Q: A loop proline, surrounded by nanobody side chains, stands out at this site on a cyclophilin-like fold protein from Bacillota.

The target sequence is: MLPMTLNMQELNGNEKYHYFDSPLPTNPSRPSGIHTGDLMLYGNNCLVLFYEDFATSYSYTPIGRLDNPAGLERVLGAGDVRVTFSDGTGGT

The starting nanobody is: EVQLVESGGGLVQAGGSLRLSCAASGSVSSIFVMGWYRQAPGKQRVVVASIYIFGTTTYSNSVKGRFTISRDNAKNTVYLQMNSLKPEDTAVYYCWLFGLFGGEYWGQGTQVTVSS

Co-folded model of the target and the binder:
């Protein structure tokens, strides 16, 4: 599987997100907490990469987690960003 | 271009098992999620099971505990193990794939018929 690159938009200083044009399968649950490096699906078409630790009342479908999330906020920077996901680093 | 080839459908008695396979071929890049939908006569096509690129699975409530989805990344192939089949599982089963940049792709469907 080749690397995948998404344009992701900034939200709330907590997360970057990307909306797909099609609904995807979901299994939402409320996480006990959000952690830096979590990759989740909000609703049925919004992929979210979190770069802060915080509590949430929202439900997500967990997709994966980055292996080494330290410094993620700095690497991602402010504003919109292109994020490349490697098949060799596969989330969690 | 991506092609999906399903196999493994057929006729089976209630309580029996079938294993569906779906191989993706062609320019298969950026596969994000693969899975199975089914459509019973007179009904809408609905999701049965899916598996995301990093291993997260989803199941409809009607198949949880009976069906298991798995994937062989080296072959770009997804499998649906269907155990404890019921007549209500009778449907055309469609392989489905969502690529981040290529959109979604559908197989032609394979009939599964469960007799009582």

How do they meet?

A: Numbering runs sequentially along each chain, not by an antibody scheme. The proline is target Pro25, contacted by the nanobody's framework, CDR2 and CDR3. Nearby, the target offers a hydrophobic strand surface that includes Met4, Leu6, Phe20 and Ile63. All structures and outcomes here come from a structural model, so they are plausible predictions that no measurement has verified.

Q: The first trial mutates the nanobody with Ile53→Val and Leu100→Val. Ile53 touches target Met4, while Leu100 rests against target Met4, Leu6 and Phe20. What happens?

A: Predicted binding is much stronger, and this becomes the incumbent, the design that following trials build on. Val100 keeps the same partners, Val53 shifts to target Met1 and Leu2, and nanobody Phe54 gains target Met4 and Ile63. Shorter side chains may let the loops settle closer, though neither mutation is isolated.

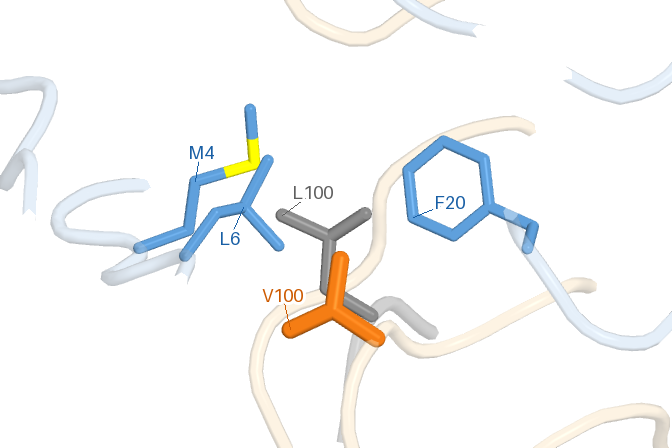
Leu100→Val beside target Met4, Leu6 and Phe20, with the old side chain gray, the new one orange and target residues blue. Each close-up shows one of several predicted models, with close polar atoms joined by dashes; the text follows the consensus of the predictions, so the two can differ.

Q: What about Ser30→Lys with Tyr52→Ser? Both old residues hydrogen-bond to target backbone, Ser30 at Pro3 and Tyr52 at Pro25, and Tyr52 also contacts target Leu24 and Ile63.

A: The modelled interface deteriorates sharply, leaving no reliable binding arrangement. Serine has neither tyrosine's reach nor its ring, a plausible cause, but Lys30 may contribute.

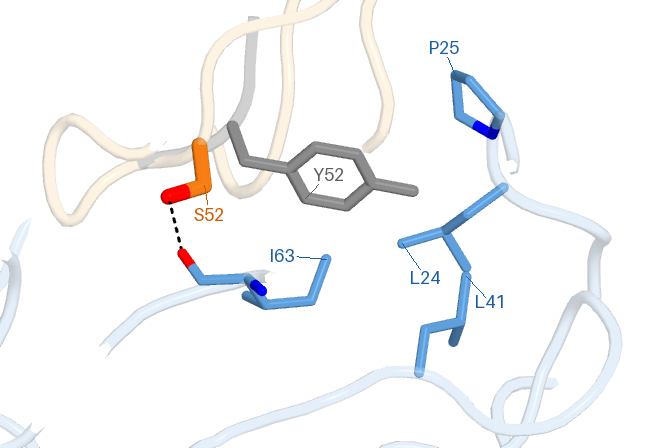
Tyr52→Ser near target Leu24, Pro25 and Ile63.

Q: And Ile31→Leu with Phe54→Ile? Ile31 touches target Met1, and Phe54 nestles among target Leu2, Met4, Leu39, Ile63 and Phe85.

A: The pair is predicted to diminish binding greatly, and the nanobody's placement becomes uncertain. Both replacements are hydrophobic, so shape probably matters: isoleucine may not fill the space of a flat ring.

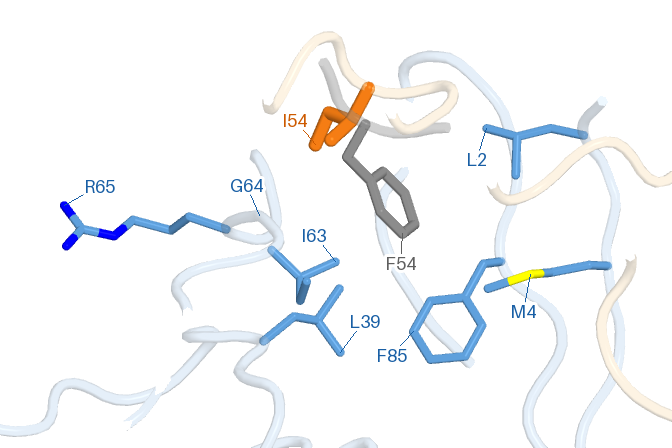
Phe54→Ile, overlaid on the incumbent's pose, among target Leu2, Met4, Leu39, Ile63 and Phe85.

Q: Next come Val33→Ile, Ser50→Thr and Phe98→His. Val33 grazes target Leu24, Ser50 meets target Pro25, and Phe98 lies against target Phe20, Ser22 and Leu24.

A: Predicted binding is far weaker, with no trustworthy pose. Polar histidine may suit that mostly oily patch poorly, or the added bulk at 33 and 50 may crowd the interface.

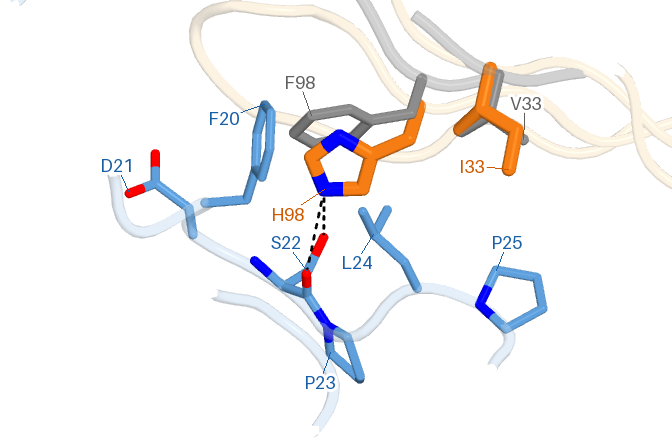
Phe98→His and Val33→Ile near target Phe20, Ser22, Leu24 and Pro25.

Q: How do Ser30→Gly and Glu104→Asp fare? Ser30 bonds to the backbone of target Pro3, and Glu104 touches target Ser22.

A: Predicted binding is essentially unchanged, so the incumbent stays. Gly30 makes a backbone hydrogen bond with target Met1, and Asp104 bonds to target Ser22. These gains may be offset as nanobody Phe54 loses target Met4 and Thr56 loses its packing against target Ile63.

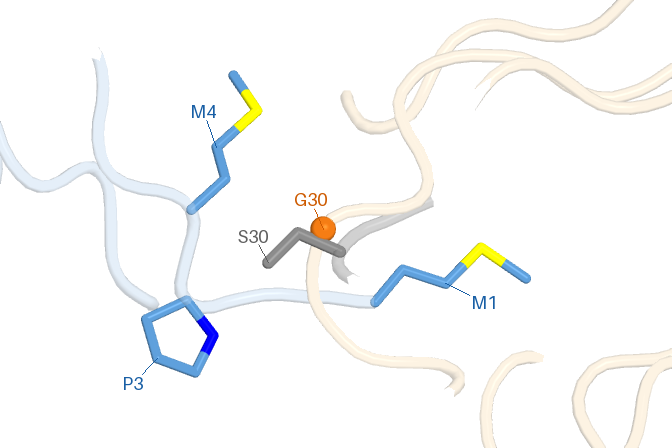
Ser30→Gly beside target Met1, Pro3 and Met4.

Q: Consider Phe32→Leu, Val100→Ile and Glu104→Asp. Phe32 spans target Met4, Phe20, Leu24, Leu47 and Ile63. Val100 contacts target Met4, Leu6 and Phe20, and Glu104 target Ser22.

A: The modelled interface holds about level, and nothing is carried forward. Leu32 retains only target Met4 and Phe20, Ile100 keeps valine's partners, and Asp104 just brushes target Ser22. New backbone bonds, from nanobody Val28 to target Met1 and Ser30 to target Pro3, may compensate for lost packing.

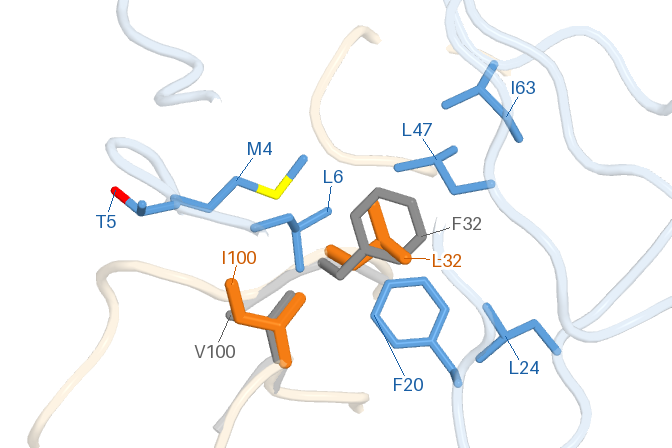
Phe32→Leu and Val100→Ile near target Met4, Leu6, Phe20 and Leu24.

Q: What of Ile31→Gly, Phe54→Glu and Thr56→Asn? Ile31 contacts target Met1, Phe54 occupies the hydrophobic patch around target Leu39, and Thr56 bonds to the backbone of target Pro62 and Ile63.

A: These are predicted to diminish binding severely, and no convincing complex emerges. Putting a charge in an oily patch is usually costly, which makes Glu54 a suspect, though the other mutations could also hurt.

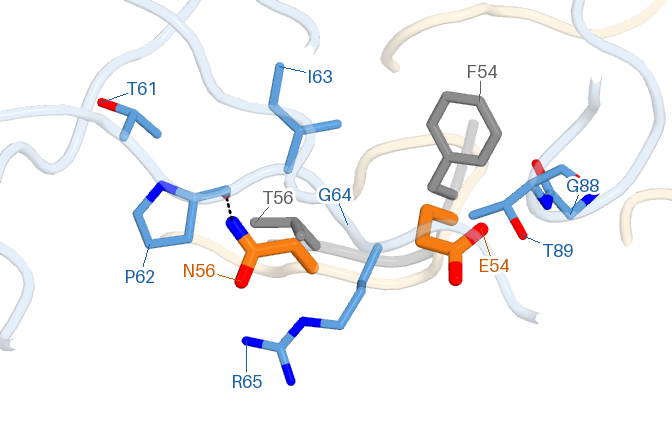
Phe54→Glu and Thr56→Asn near target Pro62, Ile63, Gly64 and Arg65.

Q: Take Tyr52→Phe with Val100→Met. Tyr52 bonds to target Pro25 and touches target Leu24 and Ile63, while Val100 sits against target Met4, Leu6 and Phe20.

A: Predicted binding is much weaker, without a dependable pose. Phenylalanine lacks the hydroxyl that likely makes the Pro25 bond, and methionine is longer and more flexible than valine. Either could be responsible.

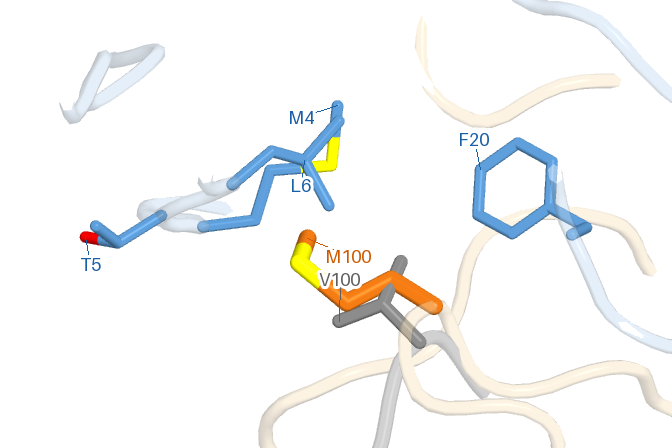
Val100→Met beside target Met4, Leu6 and Phe20.

Q: And Tyr52→Val, Thr56→Leu and Thr58→His? Tyr52 and Thr56 bond to target backbone at Pro25 and at Pro62 and Ile63, respectively. Thr58 touches target Thr26 and Asn27.

A: The modelled interface deteriorates heavily, and the pose is unresolved. Valine and leucine side chains cannot hydrogen-bond, so the loss probably reflects missing anchors to the target backbone.

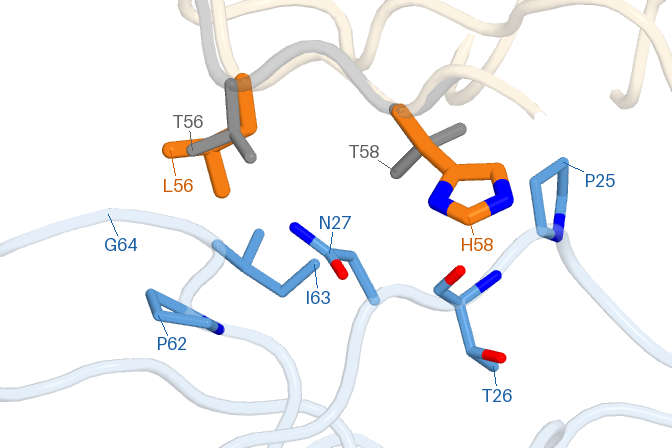
Thr56→Leu and Thr58→His, overlaid on the incumbent's pose, near target Thr26, Asn27, Pro62 and Ile63.

Q: Now Ser30→Gly, Phe32→Leu and Glu104→Asn come together. Ser30 bonds to target Pro3, Phe32 covers the patch around target Phe20, and Glu104 touches target Ser22.

A: This combination is predicted to boost binding and becomes the incumbent. Gly30 forms backbone bonds with target Met1 and Pro3, and nanobody Val28 adds one with target Met1. Leu32 contacts target Met4 and Phe20, and Asn104 bonds to target Ser22. CDR1 may pair better with the target's N-terminal stretch. Gly30 and Leu32 each appeared earlier without a gain, so their combination or the uncharged Asn104 could be what matters.

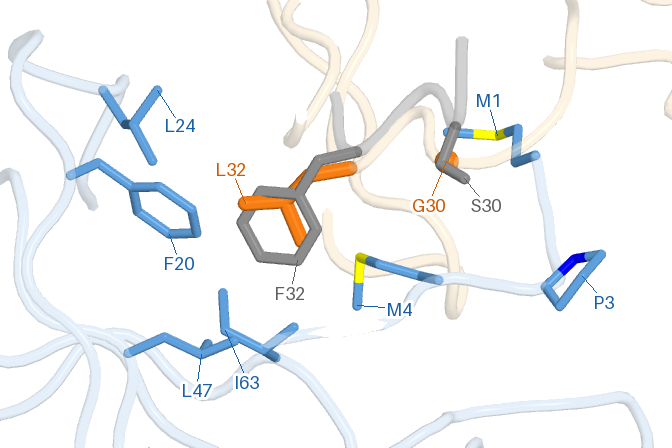
Phe32→Leu and Ser30→Gly near target Met1, Pro3, Met4 and Phe20.

Q: What follows from Ser29→Leu, Leu32→Ile and Ser50→Thr? Ser29 skims target Met1, Leu2 and Pro3, Leu32 contacts target Met4 and Phe20, and Ser50 meets target Pro25.

A: Predicted binding is far weaker, and the model cannot place the nanobody with confidence. Thr50 has now appeared in two such variants, hinting at little room beside target Pro25, although the CDR1 mutations could be responsible.

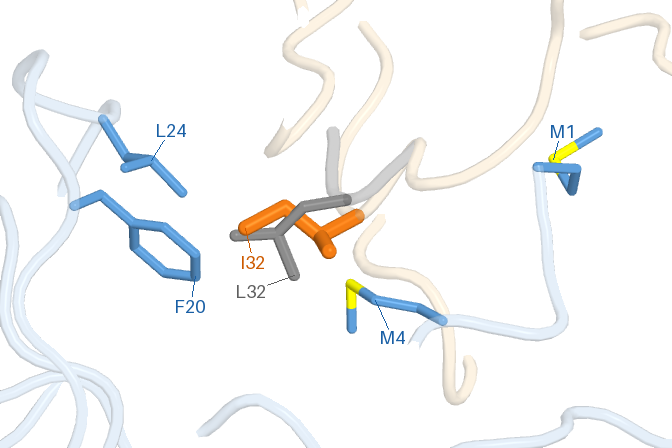
Leu32→Ile near target Met1, Met4, Phe20 and Leu24.

Q: How about Val28→Glu, Leu32→Lys and Tyr52→Ser? Val28 pairs with the backbone of target Met1, Leu32 touches target Met4 and Phe20, and Tyr52 bonds to target Pro25 beside target Ile63.

A: The modelled interface deteriorates drastically, with no credible arrangement left. Lysine brings charge to a hydrophobic surface while serine gives up the tyrosine's ring and reach, and both probably cost something.

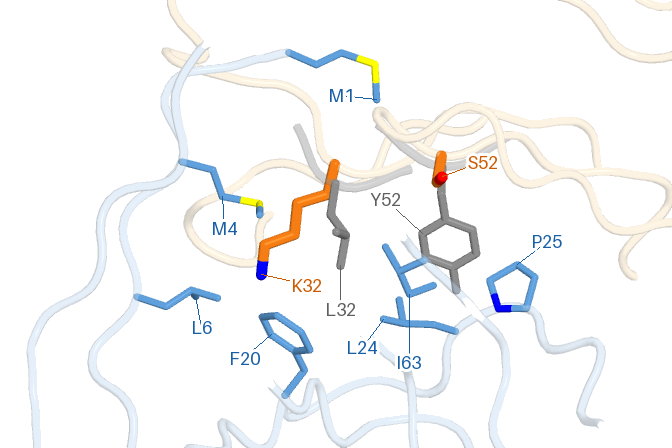
Tyr52→Ser and Leu32→Lys, overlaid on the incumbent's pose, near target Met4, Phe20, Pro25 and Ile63.

Q: Another trial makes Thr56→Gln, Val100→Trp and Phe101→Ser. Thr56 bonds to target Pro62 and Ile63, Val100 contacts target Met4, Leu6 and Phe20, and Phe101 grazes target Thr5.

A: They are predicted to diminish binding substantially. Gln56 touches the same residues without the hydrogen bonds, and Ser101 makes no lasting contact. Trp100 reaches target Leu47 and Phe85 but loses Phe20, and several CDR1 backbone bonds disappear. The large ring may wedge the partners apart.

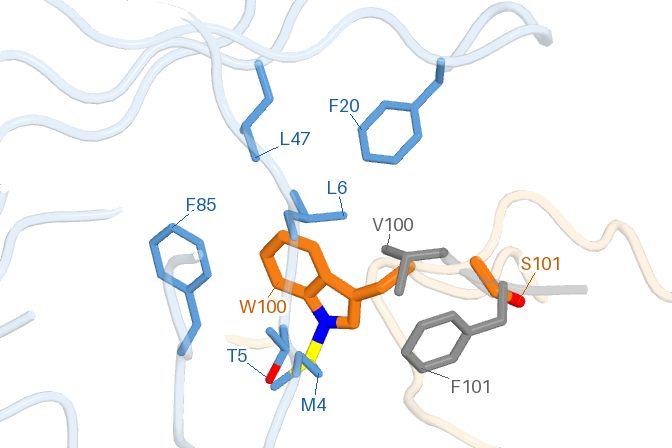
Val100→Trp and Phe101→Ser near target Met4, Thr5, Leu6, Phe20 and Phe85.

Q: What about Thr58→Ile, Gly99→Lys and Phe101→Leu? Thr58 touches target Thr26 and Asn27, Gly99 has no consistent partner, and Phe101 grazes target Thr5.

A: The modelled interface improves, making this the incumbent. Ile58 adds target Pro25 to threonine's partners, Lys99 finds no lasting contact, and Leu101 only brushes target Thr5. Hydrophobic packing against the proline ring is a likely reason, but the CDR3 mutations could help indirectly.

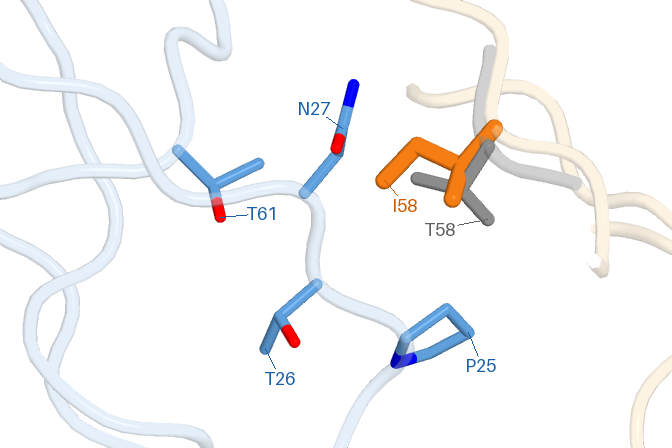
Thr58→Ile beside target Pro25, Thr26 and Asn27.

Q: And Val53→Trp with Phe54→Ser? Val53 touches target Met1 and Leu2, and Phe54 contacts target Leu2, Leu39, Ile63, Gly64 and Phe85.

A: Predicted binding is much weaker. Trp53 extends to target Met4 and Leu39, and Ser54 bonds to the backbone of target Ile63, but nanobody Val28 and Thr56 each lose a hydrogen bond. A neighbouring ring apparently cannot stand in for Phe54.

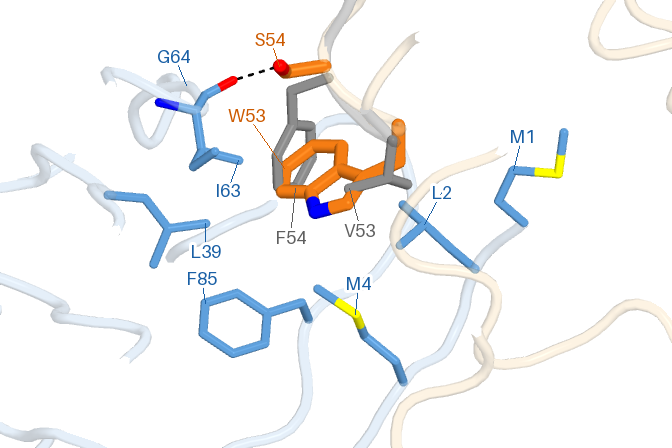
Phe54→Ser and Val53→Trp near target Leu2, Met4, Leu39, Ile63 and Phe85.

Q: Then come Thr56→Ser, Ile58→Thr and Val100→Leu. Thr56 bonds to target Pro62 and Ile63, Ile58 lies along target Pro25, Thr26 and Asn27, and Val100 contacts target Met4, Leu6 and Phe20.

A: The set is predicted to diminish binding greatly. Ser56 keeps only the Pro62 bond, while Thr58 and Leu100 retain the same partners. Nanobody Val28 loses its bond to target Met1, and Phe54 loses target Phe85. Leucine may fit less snugly than valine, consistent with the first trial, though the contacts only partly explain so large a drop.

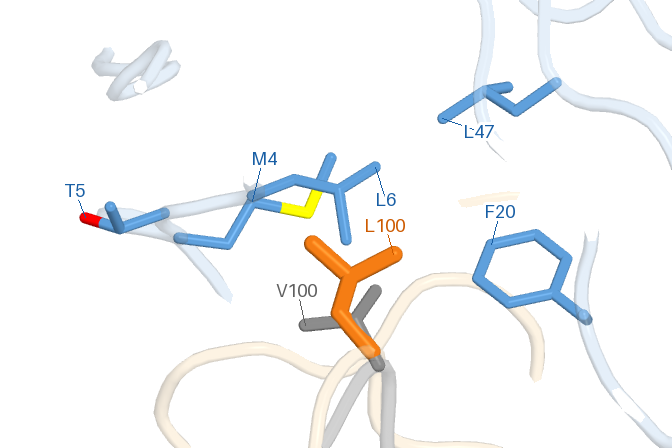
Val100→Leu beside target Met4, Leu6 and Phe20.

Q: Which design is best overall?

A: The incumbent carrying Ser30→Gly, Phe32→Leu, Ile53→Val, Thr58→Ile, Gly99→Lys, Leu100→Val, Phe101→Leu and Glu104→Asn. Its interface is modelled with confidence, and predicted binding is much stronger than at the start.

Its sequence is: EVQLVESGGGLVQAGGSLRLSCAASGSVSGILVMGWYRQAPGKQRVVVASIYVFGTTIYSNSVKGRFTISRDNAKNTVYLQMNSLKPEDTAVYYCWLFKVLGGNYWGQGTQVTVSS

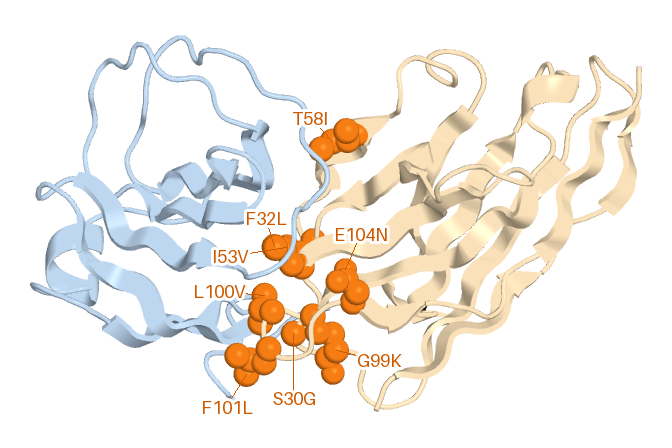
The whole final complex, with the target pale blue, the nanobody pale orange and side chains that differ from the start as orange spheres.

Q: What does this target want from a binder?

A: The predictions favor closely fitted hydrophobic side chains, supported by hydrogen bonds to target backbone. On the nanobody, that means Phe54 against target Leu39, Ile63 and Phe85, Phe98 against target Phe20 and Leu24, and valine or isoleucine at 100 against target Met4, Leu6 and Phe20. Compact Val53 and hydrophobic Leu32 complete that surface.

Around target Pro25, they favor Tyr52 with its hydroxyl, a small Ser50 and a hydrophobic Ile58. Thr56 bonds to target Pro62 and Ile63, Asn104 bonds to target Ser22, and a CDR1 with Gly30 pairs with the target's N-terminal backbone.

They disfavor replacing Tyr52, Phe54 or Thr56, putting charge at 32 or 54, and using long or bulky residues at 100. Because the mutations all came in groups, each single-position preference remains an inference.